A binder for ParE, a plasmid stabilization system protein from Flavobacteriaceae, faced a problem of mixed chemistry. The target's sequence interleaves aromatic residues with charged ones, so nanobody loops covering a greasy patch risked also burying a charge without a partner. All the structures and binding effects described here were computed, and none was measured.

Target sequence: MAGKQEKLVVEWTKTAEIQFFHILNYWTERNKSTRYAENLTELVWERTEFIAENPYASIEIVLQDVRKATLGHFSIFYRIGESKILIMAFWDNRQDPEKLYSILKNDNFR

Starting nanobody: DVQLVESGGGLVQPGGSLRLSCAASGRTYSTLIMGWFRQAPGKAREFVVAIDLFGFTFDAVSLEGRFTISRDNAKNTVYLQINSLRPEDTAVYYCASSSNFNADGMDQEGNFTYWGQGTLVTVSS

This is the structural model for those sequences.
């Protein structure tokens, strides 16, 4: 399937970056330790590299061209571009799904 | 622990260009922010530019777009493209990294934990 000859570049929206760093900061403050943030960062990096190598392996959700990859209690939502993977959201699955759907449906991610 | 190794410094003529490189080794978390500082002879070390793991940049306003930072996460390397070089750009350029994404004063060297040994850029008039 597409993207096999060259690794797609992983890009993040500002929204997804903010969501990810918020989670890192939350657990660091709660645990008074950076260990969780260190480990999550490595897992997310590995997962996004896998997505770049296998962009169509994840299921496409209701929104056209948005795919979901899971990582523990988190979901990574992305679109496949011409030469890139665009990470649209990094989401804790225990949060309100109506908020997530609103975020993904609005193309004003920043 | 993170190790940062700069390269690409040298002697250039005014109006020329250089590309500096900084290879990082260590955990990804420790390089969430990577940046460049410089220290001209007899002056304090000053912030140039930084980039986070996701490609978003933080610039010193006074550089007027002559300095462009980029990042290759597959190689764990950041680059500083310096164009239209002037004699006042002569300095030792230092690579630095931080895990402190939310710090006010990201342009402060105290917010950076790991430092390279520097690479000298000399712009002859």
């Amino acid at each position: 399937m597409a993207g096999k000859q060259e690794k797609l570049v992983v890009e993040w929206t500002k929204t997804a970056e903010i969501q990810f760093f918020h989670i890192l900061n939350y657990w660091t403050e709660r645990n008074k330790s950076t260990r969780y943030a260190e480990n999550l960062t490595e897992l997310v990096w590995e997962r996004t590299e896998f997505i770049a190598e296998n962009p169509y392996a994840s299921i496409e959700i209701v929104l056209q061209d948005v795919r979901k990859a899971t990582l523990g209690h988190f979901s990574i939502f992305y679109r496949i571009g011409e030469s890139k993977i665009l990470i649209m959201a990094f989401w804790d699955n225990r949060q309100d799904p109506e908020k997530l759907y609103s975020i993904l449906k609005n193309d004003n991610f920043r | 622990d993170v190790q940062l190794v700069e390269s690409g410094g040298g002697l250039v003529q005014p109006g020329g260009s250089l590309r500096l490189s900084c290879a990082a080794s260590g955990r990804t978390y420790s390089t969430l922010i990577m940046g460049w500082f410089r220290q001209a002879p007899g002056k304090a070390r000053e912030f140039v530019v930084a980039i986070d793991l996701f490609g978003f940049t933080f610039d010193a306003v006074s550089l007027e777009g002559r300095f462009t930072i980029s990042r290759d996460n597959a190689k764990n390397t950041v680059y500083l493209q310096i164009n239209s070089l002037r004699p006042e750009d002569t300095a030792v350029y230092y690579c630095a990294s931080s895990s402190n994404f939310n710090a006010d004063g990201m342009d402060q060297e105290g917010n950076f934990t790991y430092w390279g040994q520097g690479t000298l850029v000399t712009v002859s008039s």

Numbering ran sequentially along each chain, with no antibody scheme. Each design was compared with the parent, the best design up to that point. The starting nanobody could not be placed on the target with confidence.

The first design, Y29Q+F54V, was expected to reduce affinity. It removed aromatic rings from both CDR1 and CDR2, but neither it nor the parent had a reliable pose, so contacts could not explain the result.

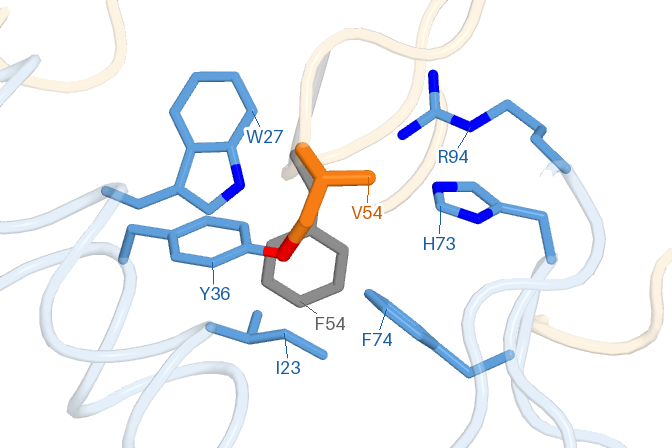
F54V near target W27, Y36 and F74, with the parent laid onto the new pose; old side chains are gray, new ones orange and target residues blue. The close-ups each come from a single predicted structure, whose polar contacts are dashed; the text counts only contacts that most of the models share.

N102D, which turned a CDR3 amide into an acid, was expected to lower affinity. The binding mode stayed uncertain, leaving the added charge with no identifiable neighbour.

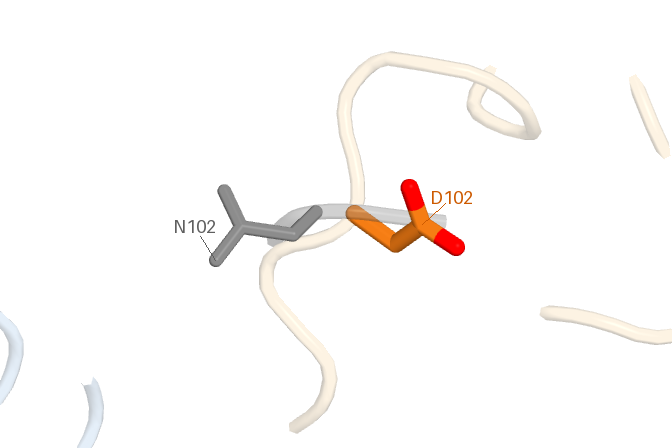
N102D, with the parent laid onto the new pose and no target residue close enough to draw.

For Y29D in CDR1, the prediction was reduced affinity. A small carboxylate replaced a broad ring, again without a dependable model of the complex.

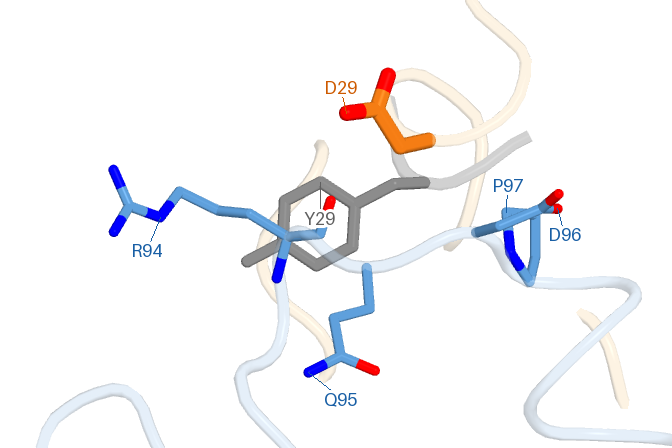
Y29D near target R94, Q95, D96 and P97, with the parent laid onto the new pose.

F54V+F101Y was expected to weaken binding. It shrank a CDR2 side chain and added a hydroxyl in CDR3. The pose remained unresolved, and neither change could be blamed alone.

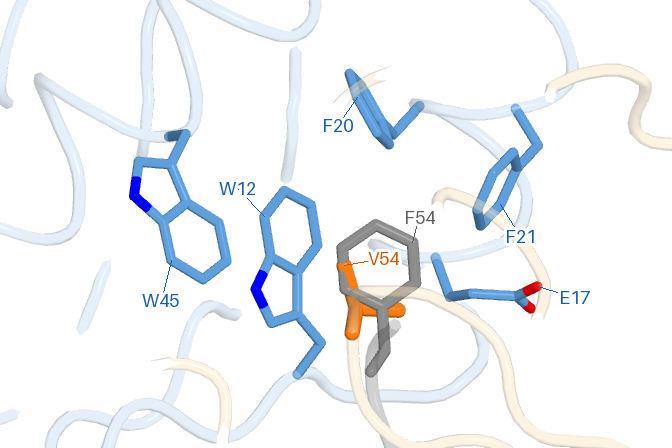
F54V near target W12, E17, F20, F21 and W45.

Y29R was expected to reduce affinity. No trustworthy pose emerged, but since both charges had now fared worse than tyrosine, the loss of the ring may have mattered more than the sign of the charge.

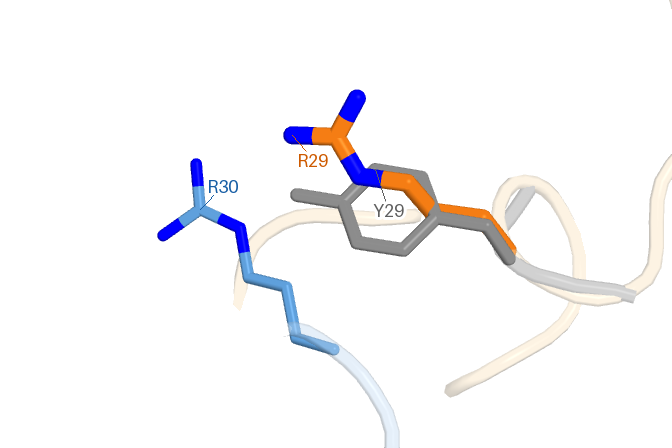
Y29R near target R30, with the parent laid onto the new pose.

With Y29F+F56I, affinity was expected to fall. CDR1 kept its ring but lost the hydroxyl, while CDR2 exchanged one hydrophobe for another. The nanobody still lacked a clear site, so the cause was unknown.

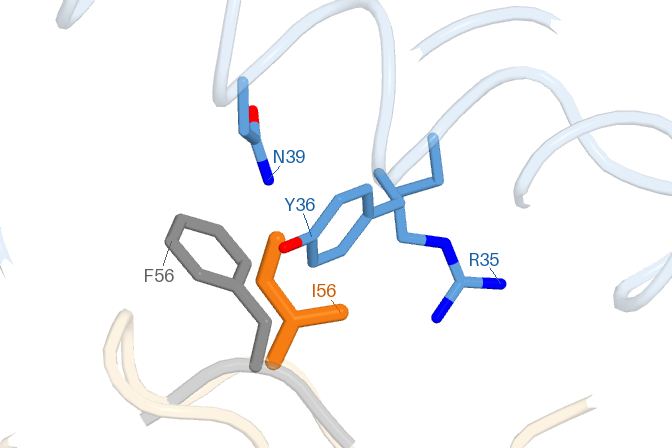
F56I near target R35, Y36 and N39, with the parent laid onto the new pose.

F54N, a small polar amide in place of a CDR2 ring, was expected to reduce affinity. There were no reliable contacts to interpret, and the starting nanobody remained the parent.

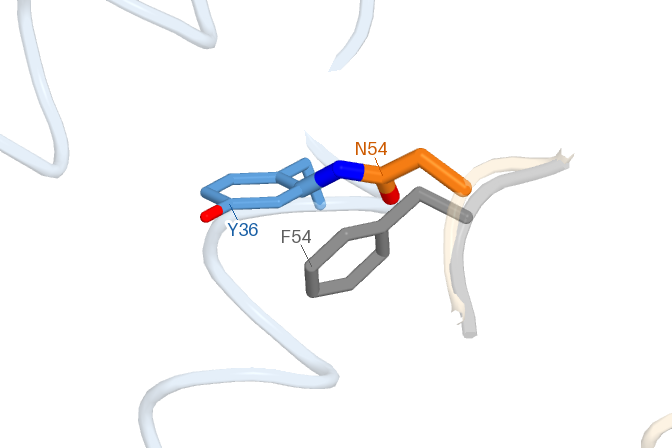
F54N near target Y36, with the parent laid onto the new pose.

D52T+F56S in CDR2 was expected to enhance affinity greatly. A credible pose appeared, in which both new residues hydrogen-bonded to E17 on a target helix, and binder T52 also packed against it. In that pose, the old aspartate would presumably have repelled the glutamate, while the phenylalanine had no side-chain donor to offer. Two small hydroxyl residues suited a carboxylate, although the credit could not be divided between them. This design became the parent.

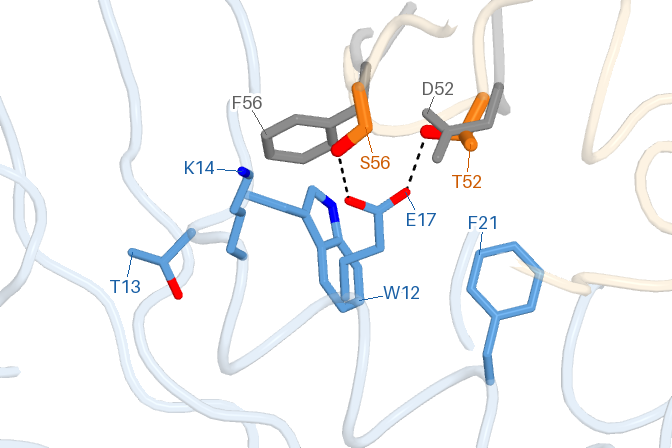
D52T+F56S with target W12, T13, K14, E17 and F21.

L53F+S99Q was expected to leave affinity about the same. In CDR2, F53 lay against target W45 as the leucine had. In CDR3, Q99 grazed target F21 and N25, where the serine had grazed only F21. Binder T28 also gained a hydrogen bond to target E42. The larger side chains brought no evident net benefit and were not kept.

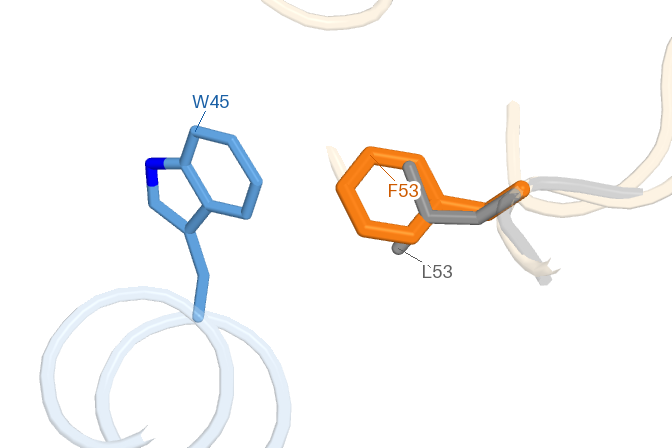
L53F beside target W45.

L53H was expected to enhance affinity. The histidine packed against target W45 just as the leucine had, but its surroundings shifted. Binder L32 and F54 gained contact with W45, and binder T52 with target F21. Meanwhile, binder T28 lost its packing on target T41 and its backbone hydrogen bond to target E42, and binder N73 left W45. The compact, polar ring may have let the loops settle more closely around the target's aromatics, outweighing those losses. The change was carried forward with T52 and S56.

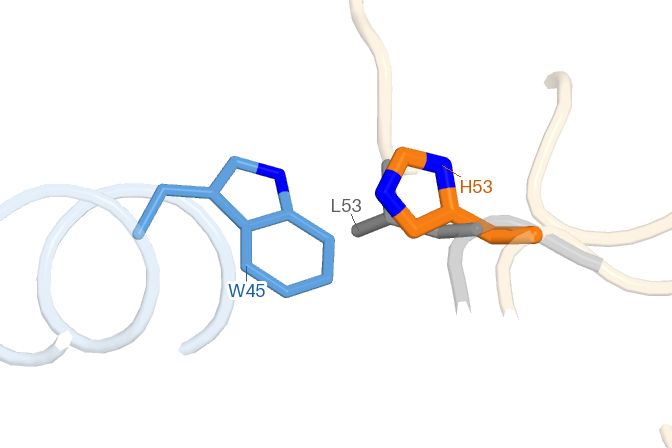
L53H beside target W45.

F101L in CDR3 was expected to make little difference to affinity. Leucine still covered target F21. The backbone hydrogen bond from this position to target N25 disappeared, but binder N100 formed one to the same residue. An aromatic ring seemed dispensable here, though the parent kept F101.

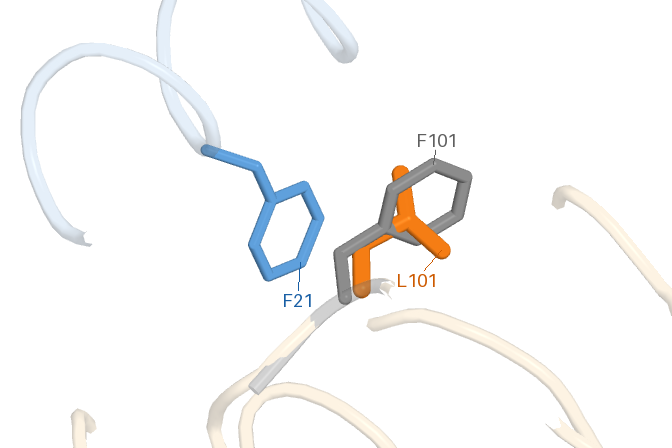
F101L beside target F21.

For S56D, affinity was expected to drop. The serine had hydrogen-bonded to target E17, whereas the aspartate put a negative charge close to it. Trading a donor for repulsion was the likely cause, and this single change supported the idea that CDR2 needed to complement that glutamate.

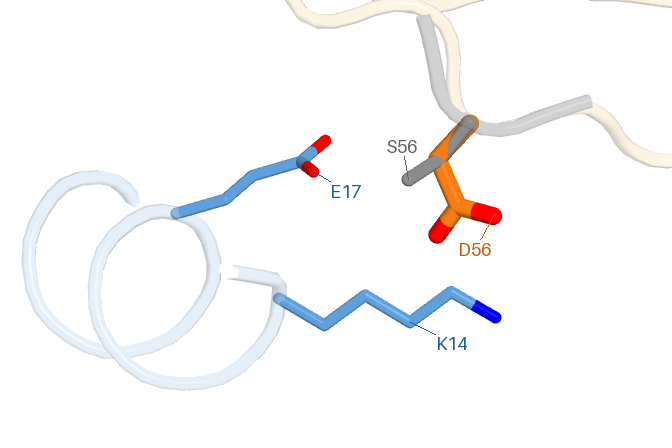
S56D with target K14 and E17.

T52Y+F54N was expected to reduce affinity sharply. The model no longer settled on a reliable pose. In the parent, T52 had hydrogen-bonded to target E17 and packed against E17 and F21, while F54 had touched target W12, E17, F20, F21 and W45. Tyrosine may have been too large for the first role, and asparagine too small and polar for the second. Either change, or both, could have been responsible.

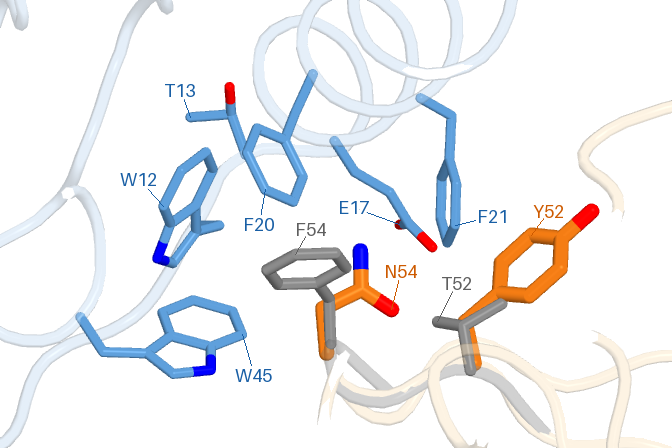
T52Y+F54N laid onto the parent's pose, with target W12, T13, E17, F20, F21 and W45.

With F54Y, a large reduction in affinity was expected. The ring still met target W12, E17, F20 and F21 but lost W45, and binder F101 lost its backbone hydrogen bond to target N25. Only a hydroxyl had been added, which suggested that this largely aromatic pocket had neither room nor a partner for it. Burying an unsatisfied polar group is costly even when most of the packing survives.

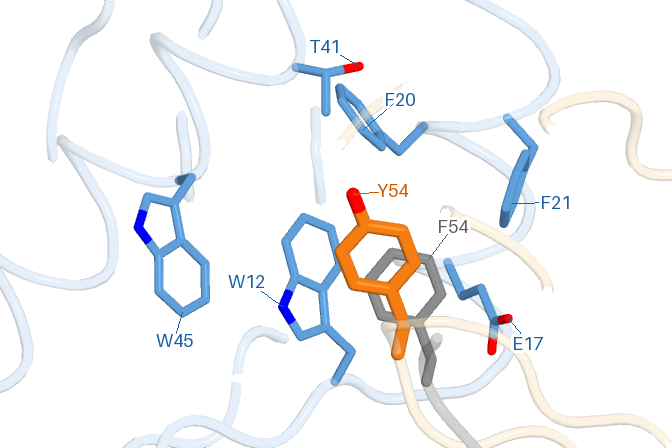
F54Y among target W12, E17, F20, F21, T41 and W45.

S56T was expected to leave affinity essentially unchanged. Threonine preserved the hydrogen bond to target E17, and binder N100 gained one to target N25. The hydroxyl appeared to be the useful feature, with the extra methyl merely tolerated. The parent retained serine.

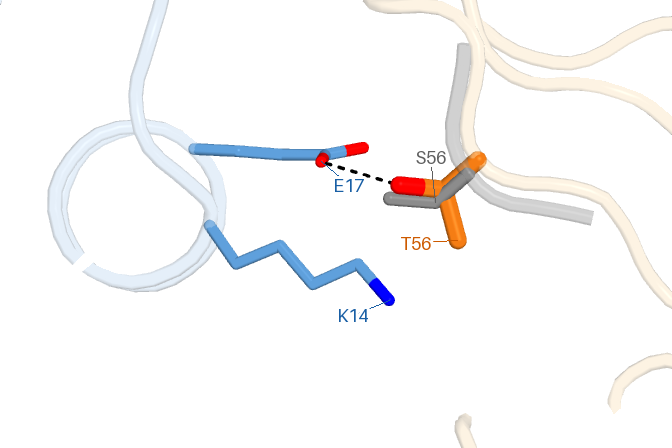
S56T with target K14 and E17.

R27K+F101K was expected to reduce affinity. In CDR1, K27 kept the arginine's packing and salt bridge with target E38. In CDR3, K101 still lay against target F21 and added a salt bridge to target E17; its backbone bond to target N25 was lost as binder N100 gained a bond there. These contacts did not readily explain the decline. Stripping water from a lysine beside F21 may have cost more than the salt bridge repaid, or lysine may have been a poorer partner than arginine for E38.

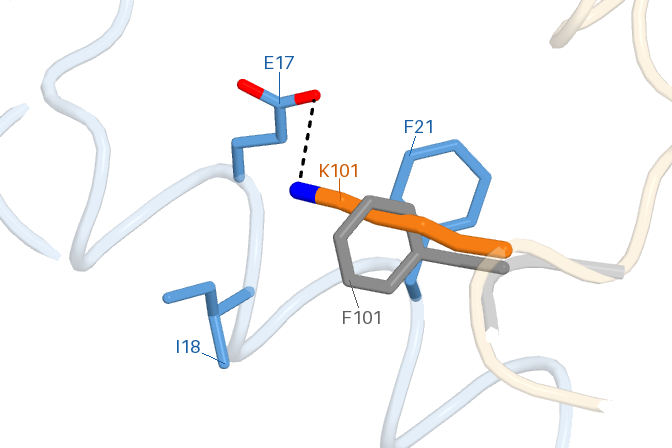
F101K with target E17, I18 and F21.

F101Y was expected to have no clear effect on affinity. Tyrosine kept the contact with target F21 and reached target I18, while the backbone bond to target N25 was lost. The hydroxyl that had been so costly at binder position 54 was tolerated here, probably because this position was less enclosed. The parent stayed as it was.

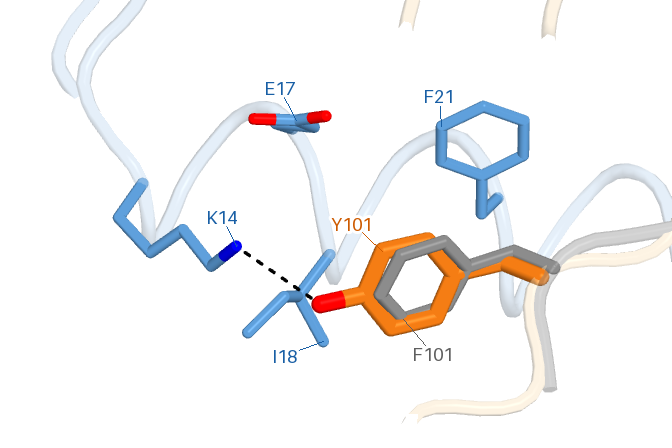
F101Y with target K14, E17, I18 and F21.

The best design overall was D52T+L53H+F56S. It was expected to enhance affinity greatly over the starting nanobody, although its modelled interface was only moderately confident.

Final nanobody: DVQLVESGGGLVQPGGSLRLSCAASGRTYSTLIMGWFRQAPGKAREFVVAITHFGSTFDAVSLEGRFTISRDNAKNTVYLQINSLRPEDTAVYYCASSSNFNADGMDQEGNFTYWGQGTLVTVSS

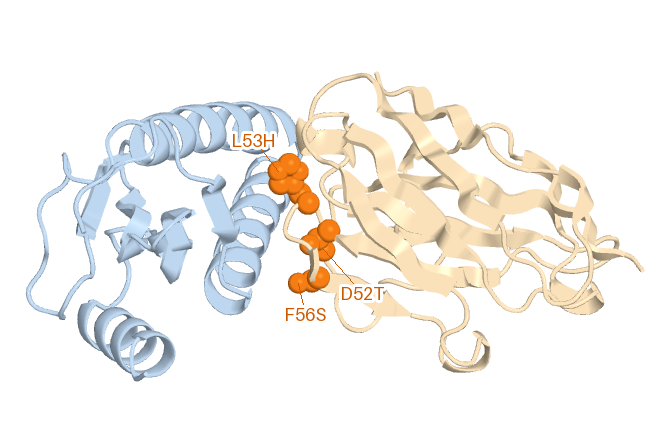
The final complex, with the target pale blue, the binder pale orange and the side chains that differ from the start as orange spheres.

The predictions favored an interface built around CDR2. Binder position 54 called for phenylalanine among target W12, F20, F21 and W45, with small hydroxyl residues nearby for target E17: threonine at 52, and serine or threonine at 56. At binder position 53, histidine was preferred over leucine against W45. Position 101 was more permissive, covering target F21 about equally well with phenylalanine, leucine or tyrosine.

In CDR1, R27 paired with target E38, L32 packed on F21 and W45, and I33 on F21. Binder Y29 lay across target L24, T34, A37, E38 and T41. Every design that replaced it fared worse, though all were made before a reliable pose existed.

The predictions argued against an acid beside target E17, a polar group at binder position 54 and, less certainly because they were tested only in pairs, a bulky residue at 52 or lysines at 27 and 101. An extra hydrogen bond or salt bridge was no guarantee of improvement. What the models favored was close packing on the target's aromatics, with compact neutral donors for the glutamate beside them.